How can a small helical protein hold a surface that is oily in the middle and acidic at the edges? That was the problem posed by bacterial large ribosomal subunit protein uL10. Its site combined hydrophobic side chains, such as those of isoleucine, leucine and methionine, which tend to shed water, with carboxylates that need either water or a polar partner.

The target sequence: MANPKNTASLEELKARFEQAQSTLLTEYRGLSVAETTELRRALGSDVTYSVAKNTMIKLAAREAGIELDESLLTGPTAIAFVNGEAVDAAKAMKDFGKDHKNFVIKGGYMDGATIDAAQVEAIAELDNRETTLAKLAGAMQGSLAKAAGLFNAPASQVARLAAALQEKKEQ

The starting minibinder, 71 residues long: SRAARRFFLFVEKQMREVLKAHPDHKEARELYEEIVQLAKDAKTEKDPRVMRNAALRVYLKINRVAKALSQ

Modelled complex:
């Protein structure tokens, strides 16, 4: 069941926002104590996982100078404050969600900007392999095309990256 | 790593189009220069986690810059 003693105070939340290198936001609904313990172990010691009311999250983030997209603050929210590798934390959450349908990744805040759930999932799969890097390139292609004033940012640019990487392997 | 180098070169090419549309944008130019350097660093970097983390850093910065420029 939910553990109300894990609800953080405003001062604790502000300090965690100020210290964390990135944050991930999840819908916290109906996880047992055992499931929450499993999640905390999977996230590891570099992550603090806190349940808090959305109004306190909004206020604490604001006081810490973070402009969080408030659309992510719907329903019961828990925050992972990441002081380690964001890819590892995102992967742990994605893997945990495979076995726990009530656990939903809502998005996050990294490097001065809100990221959505699809971006968290792309980050969770990130490594240095050609196919994974091609997916990451594709995930940002639309926004780059919009910024450059190009409205036809085709999926073929991802295919061209994959083909270029494949061509180099054959040398 | 060669895969990471190709990734950064591809992103570099895309950033040139952004800079054509926004030639006076300092943060975009600084990001472009960082990407050029990362493509060079990727030629000799042996640790795949270093290149993974660099790709993430570039992705996050692009996400922020591109959204700001699309406003």
């Amino acid at each position: 069941m939910a553990n109300p003693k894990n609800t953080a105070s405003l001062e604790e939340l502000k300090a965690r926002f100020e210290q964390a290198q990135s944050t991930l936001l999840t819908e916290y609904r109906g996880l047992s104590v055992a499931e929450t313990t499993e999640l905390r172990r999977a996230l590891g010691s570099d992550v603090t996982y806190s349940v808090a009311k959305n109004t306190m999250i909004k206020l604490a983030a604001r006081e810490a100078g973070i402009e969080l997209d408030e659309s992510l603050l719907t329903g019961p929210t828990a925050i992972a404050f990441v002081n380690g590798e964001a890819v590892d934390a995102a992967k742990a959450m994605k893997d945990f969600g495979k076995d726990h349908k009530n656990f939903v990744i809502k998005g996050g805040y990294m490097d001065g900007a809100t990221i959505d759930a699809a971006q968290v999932e792309a980050i969770a799969e990130l490594d240095n392999r050609e196919t994974t890097l091609a997916k990451l390139a594709g995930a940002m292609q639309g926004s780059l095309a919009k910024a450059a004033g190009l409205f036809n940012a085709p999926a073929s640019q991802v295919a061209r990256l994959a083909a270029a990487l494949q061509e180099k392997k054959e040398q | 790593s060669r895969a990471a180098r190709r990734f950064f070169l591809f992103v570099e090419k895309q950033m040139r189009e952004v800079l054509k549309a926004h030639p006076d944008h300092k943060e975009a130019r600084e990001l472009y220069e960082e990407i050029v350097q990362l493509a060079k660093d990727a030629k000799t970097e042996k640790d795949p986690r270093v290149m993974r983390n660099a790709a993430l850093r570039v992705y996050l910065k692009i996400n922020r810059v591109a959204k700001a420029l699309s406003q």

The binder faced the site with its first and third helices. All structures and outcomes here are a structural model's predictions, plausible but not confirmed by experiment. Each variant was built on, and compared with, the best design so far, which we will call the template. Substitutions are always in the binder, and every residue numbered above 71 belongs to the target.

## Position 51

We begin with M51L, which ranked higher than the starting design and became the template. Methionine at this spot in helix 3 had made no consistent contact with the target, and leucine only grazed N128. So small a contact explained little, though the less flexible leucine may have steadied the helix.

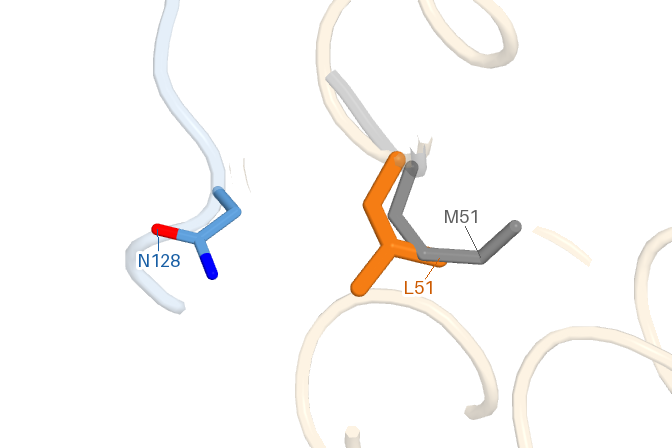
M51L beside target N128, with the old side chain in gray, the new one in orange and the target's residues in blue. Dashes in these pictures mark polar contacts in a single prediction; a bond that most other predictions lack is treated as absent in the text.

## Positions 49 and 52

R49D/R52V was far less likely to bind, by the model, and was discarded. Both helix 3 arginines had formed salt bridges with target D88, and R52 had also paired with E85 and lain against V87, L126 and D127. The variant could not be placed reliably. Removing both positive charges and adding a negative one presumably suited this acidic patch badly.

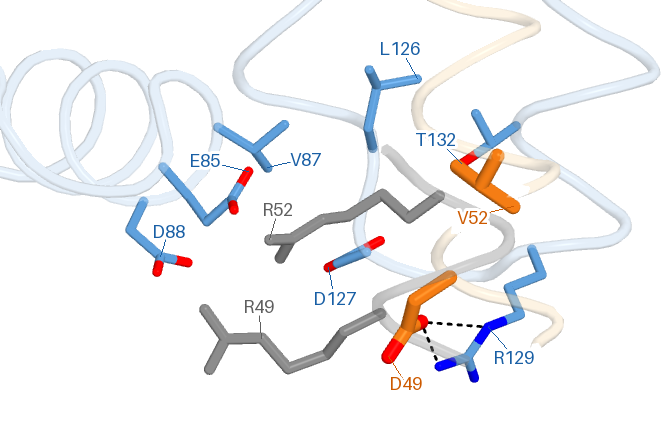
R49D/R52V near target E85, V87, D88, L126 and D127.

## Position 17

With E17A the ranking stayed about level, and the template was unchanged. The helix 1 glutamate had rested on target L150, whereas alanine merely brushed A148. Meanwhile binder R64 gained contact with G112. The glutamate's packing seemed dispensable.

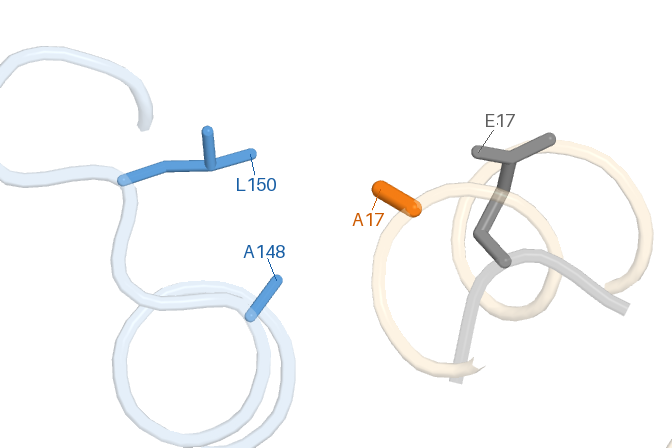
E17A with target A148 and L150.

## Positions 3 and 52

A3R/R52I ranked far lower and was dropped. In helix 1, A3 had packed against target E130, where an arginine might have found a charge partner, but no trustworthy binding arrangement emerged. Isoleucine could offer neither the reach nor the charge of R52. Suspicion again fell on that position, although crowding at position 3 could have contributed.

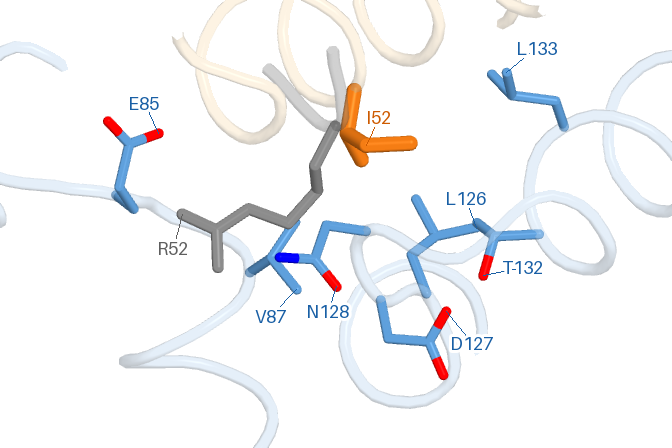
R52I amid target E85, V87, L126, D127 and N128.

## Position 56

L56A made little difference to predicted binding and was not adopted here. Leucine in helix 3 had covered target I123 and L126, while alanine reached only I123. Binder Y59 gained packing against Q119 and A122, and N53 against E85, but the R49–D88 and R52–E85 salt bridges and the L60–D111 contact disappeared. Gains and losses apparently balanced.

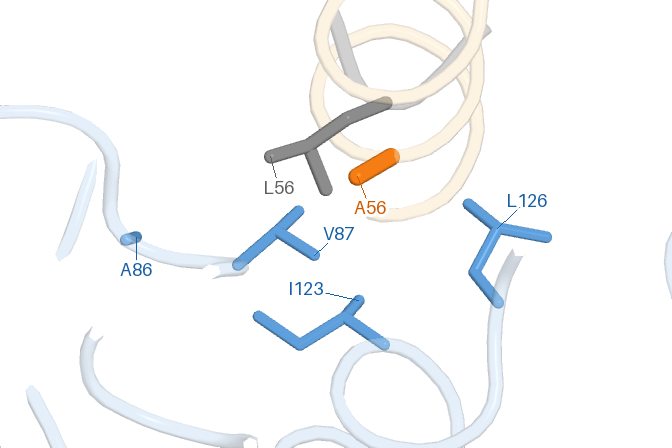
L56A with target V87, I123 and L126.

## Positions 21 and 49

A21K/R49A was predicted to diminish binding, so the template stood. Lysine near the end of helix 1 packed on target A148, as alanine had. A49, however, made no lasting contact where arginine had paired with D88. Binder N63 also lost a hydrogen bond to Q119, while K61 and R64 gained contacts with D111. Losing positive charge near the acidic patch was a plausible cause, but was not tested alone.

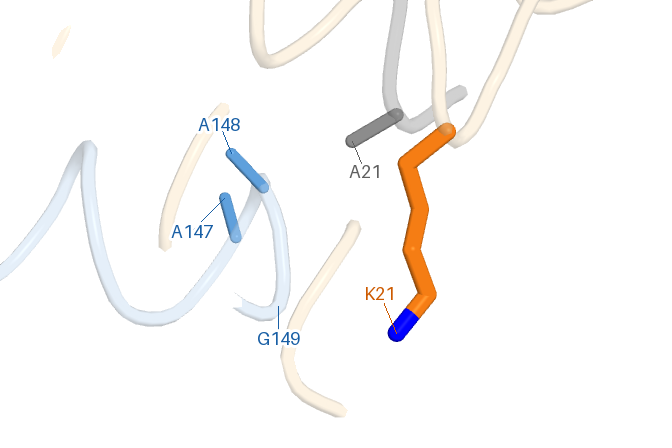
A21K beside target A147, A148 and G149.

## Positions 21, 27, 56 and 61

A21K/E27A/L56A/K61R ranked higher, and all four substitutions entered the template. In helix 3, K61 had hardly reached target D111, but arginine packed against it and formed a salt bridge, perhaps helped by its longer reach and broad guanidinium group. K21 touched G149 as well as A148, A56 kept only I123, and position 27 in helix 2 remained clear of the target.

Elsewhere, binder P48 exchanged packing on N128 for a backbone hydrogen bond. The new salt bridge was an attractive explanation, but the credit belonged to the combination.

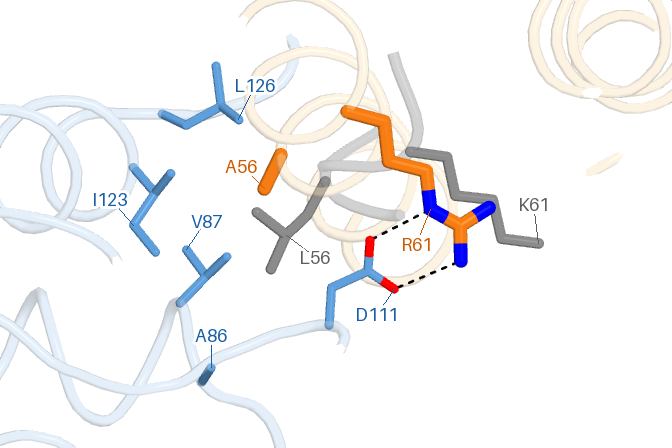
L56A and K61R with target V87, D111, I123 and L126.

## Positions 61 and 66

By the model, R61K/A66H made binding much less likely; it yielded no dependable complex and was set aside. It removed the arginine paired with target D111 and put a ring where A66, late in helix 3, had sat against S143. Earlier templates had tolerated K61, so crowding by the histidine seemed the likelier trouble.

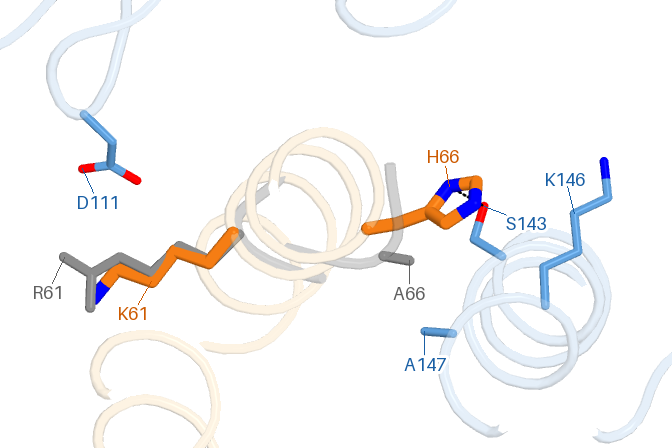
R61K/A66H with target D111, S143, K146 and A147.

## Positions 4 and 59

A4G/Y59P fell far below the template in rank and was rejected, with no convincing placement on the target. A4 in helix 1 had only skimmed N128 and L133, but Y59 had nestled among Q119, A122, I123, L136 and M140. Proline removed that aromatic ring and, lacking a backbone NH, probably disrupted helix 3. Glycine may have loosened helix 1 as well.

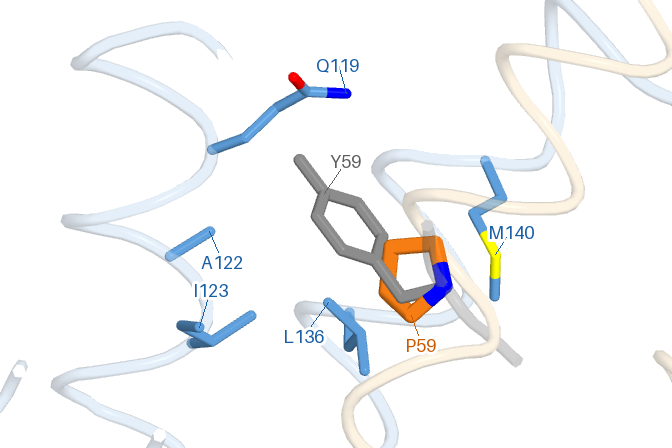
Y59P laid onto the earlier design's pose, among target Q119, A122, I123, L136 and M140.

## Positions 11 and 63

V11A/N63Q was predicted to boost binding and became the template. Position 11 in helix 1 barely met target M140 with either side chain. In helix 3, N63 had only brushed its neighbours, whereas glutamine, one methylene longer, packed on Q119 and hydrogen-bonded to S143.

Helix 1's contacts changed too: F10 and Q14 gained Q141, Q14 left L144, and V18 moved from A147 and A148 to L144. Either the longer amide or this rearrangement could have helped.

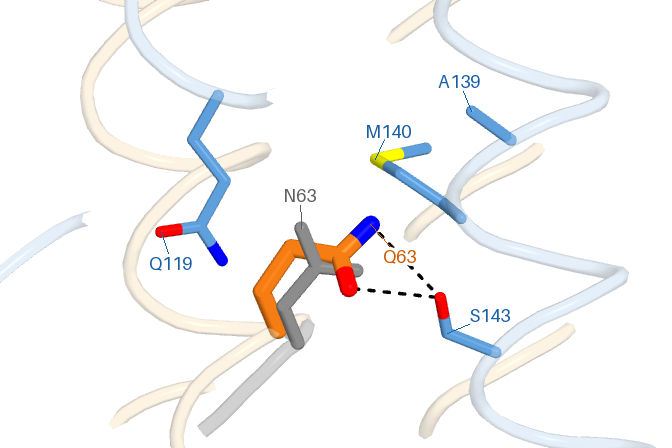
N63Q with target Q119, A139, M140 and S143.

## Positions 17 and 60

For E17I/L60K, predicted binding dropped sharply, and the variant was not kept. E17 had scarcely touched target L150, and alanine had been tolerated there. L60 in helix 3, by contrast, had packed against M110, I115, Q119 and I123. Putting a charge into that largely oily pocket was the probable reason the model found no reliable fit.

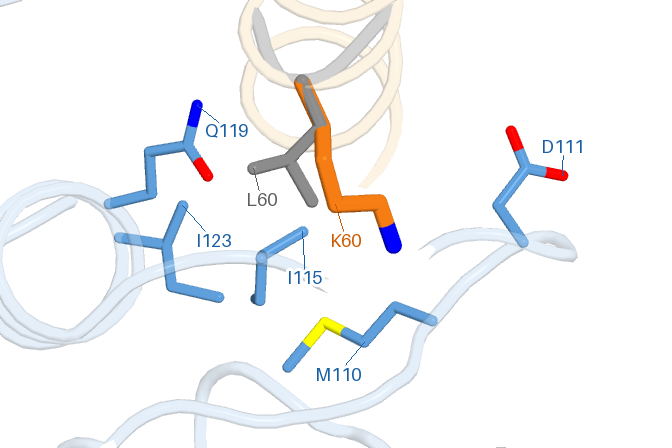
L60K laid onto the earlier design's pose, with target M110, D111, I115, Q119 and I123.

## Positions 21, 52, 63 and 64

K21Q/R52W/Q63Y/R64N ranked much lower and left the template in place. K21 had hydrogen-bonded to the backbone of target G149, R52 had paired with D88, and Q63 had bonded to S143. R64 had held D111 through both a salt bridge and a hydrogen bond to its backbone. The variant removed three positive charges, added two bulky rings and had no credible docked structure, so blame could not be apportioned.

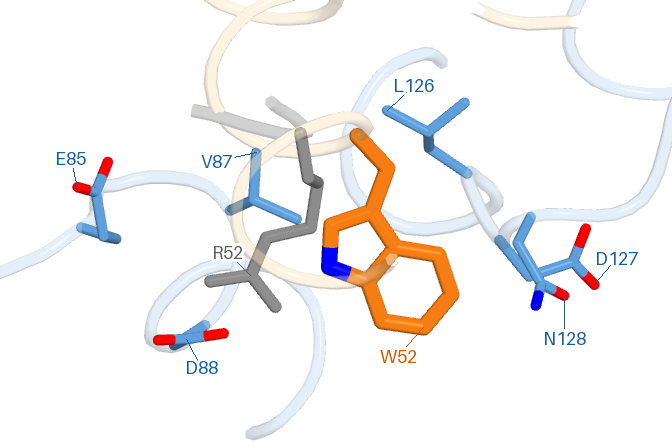
R52W among target E85, V87, D88, L126, D127 and N128.

## Positions 40 and 48

K40R/P48V was less likely to bind, according to the model, and was not retained. Neither residue at position 40, in helix 2, engaged the target. Valine kept the backbone hydrogen bond that P48 had made to N128, and binder R49 gained packing on E85. These contacts did not explain the decline; proline may simply have suited the start of helix 3 better.

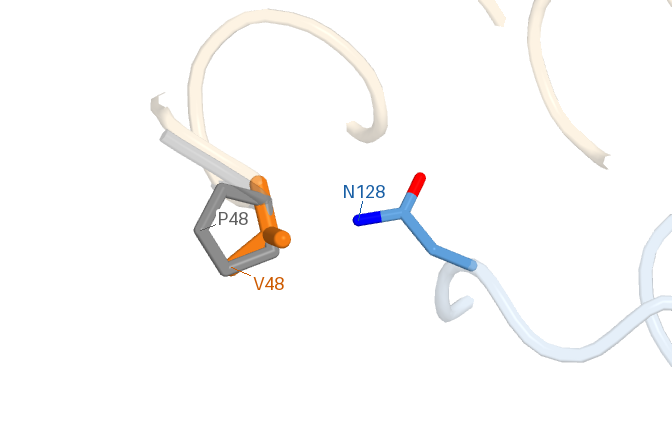
P48V next to target N128.

## Positions 10 and 34

F10K/E34F ranked higher and was carried forward. F10 in helix 1 had packed on target A137, M140 and Q141, while lysine kept only A137. But binder Q14 now packed on M140 and hydrogen-bonded to the backbone of A137, and R57 gained contact with D111. Position 34 in helix 2 had no steady target contact before or after. Removing the ring may have made room for Q14, although an effect of F34 on the fold could not be excluded.

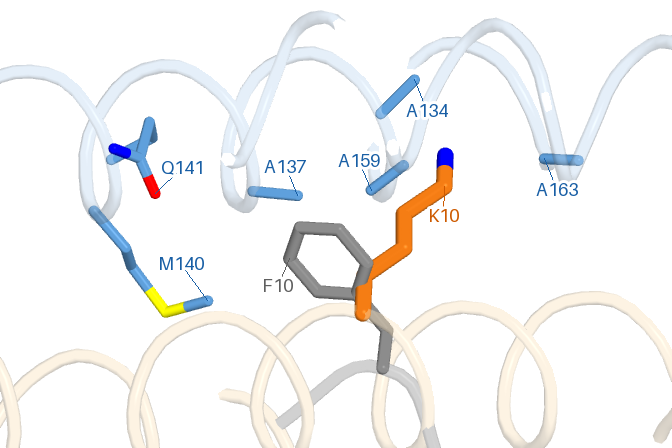
F10K with target A134, A137, M140 and Q141.

## Positions 52 and 63

R52Q/Q63V was predicted to diminish binding greatly and was discarded. Q52 still touched target V87 and D127 but lost L126 and the salt bridge to D88. V63 could not hydrogen-bond to S143 and only grazed Q119. Binder R49 picked up a salt bridge with D88, which evidently did not compensate.

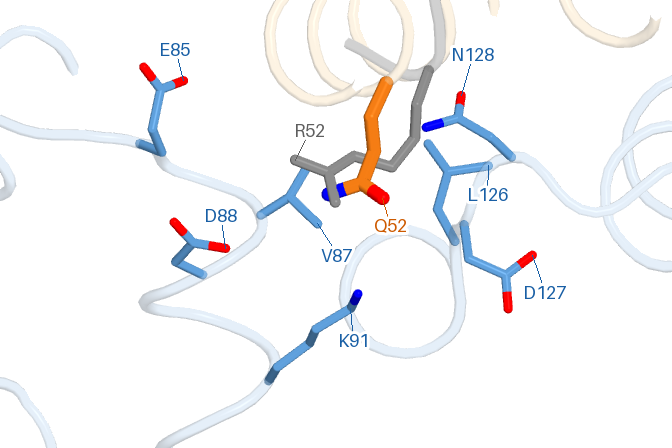
R52Q with target E85, V87, D88, L126 and D127.

## What the target wants

The best design was the template reached with F10K/E34F. It carried F10K/V11A/A21K/E27A/E34F/M51L/L56A/K61R/N63Q, ranked far higher than the start and had a confidently predicted interface.

Its sequence: SRAARRFFLKAEKQMREVLKKHPDHKAARELYEFIVQLAKDAKTEKDPRVLRNAAARVYLRIQRVAKALSQ

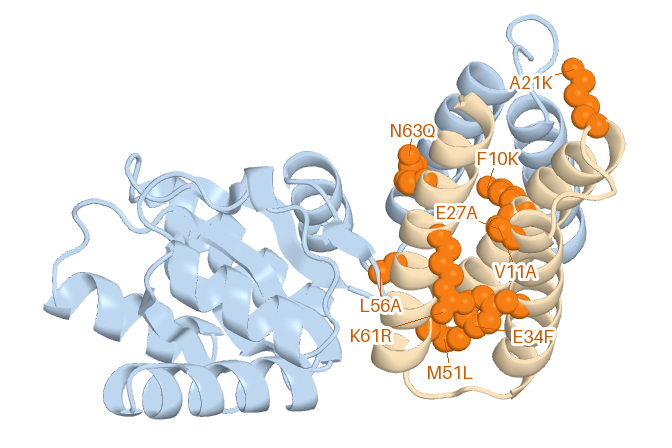
The whole final complex, with the target pale blue, the binder pale orange and the side chains that differ from the start as orange spheres.

The predictions favored a hydrophobic centre, with binder F7, Y59, L60 and I62 covering the target surface that includes M110, I115, I123, L136, M140 and L144. Around it they favored arginines: R52 at D88, and R57, R61 and R64 at D111. Glutamines at 14 and 63 supplied hydrogen bonds to the A137 backbone and to S143, while small side chains sufficed at 11 and 56.

They argued against replacing R52, since every variant that did so ranked far lower, and against a charge at 60, a proline at 59, bulk at 66 or the loss of P48. Each of those substitutions came with others, so these remain inferences. Overall, the model preferred intact helices, oily side chains on the oily centre, and long, positively charged ones reaching the acidic rim.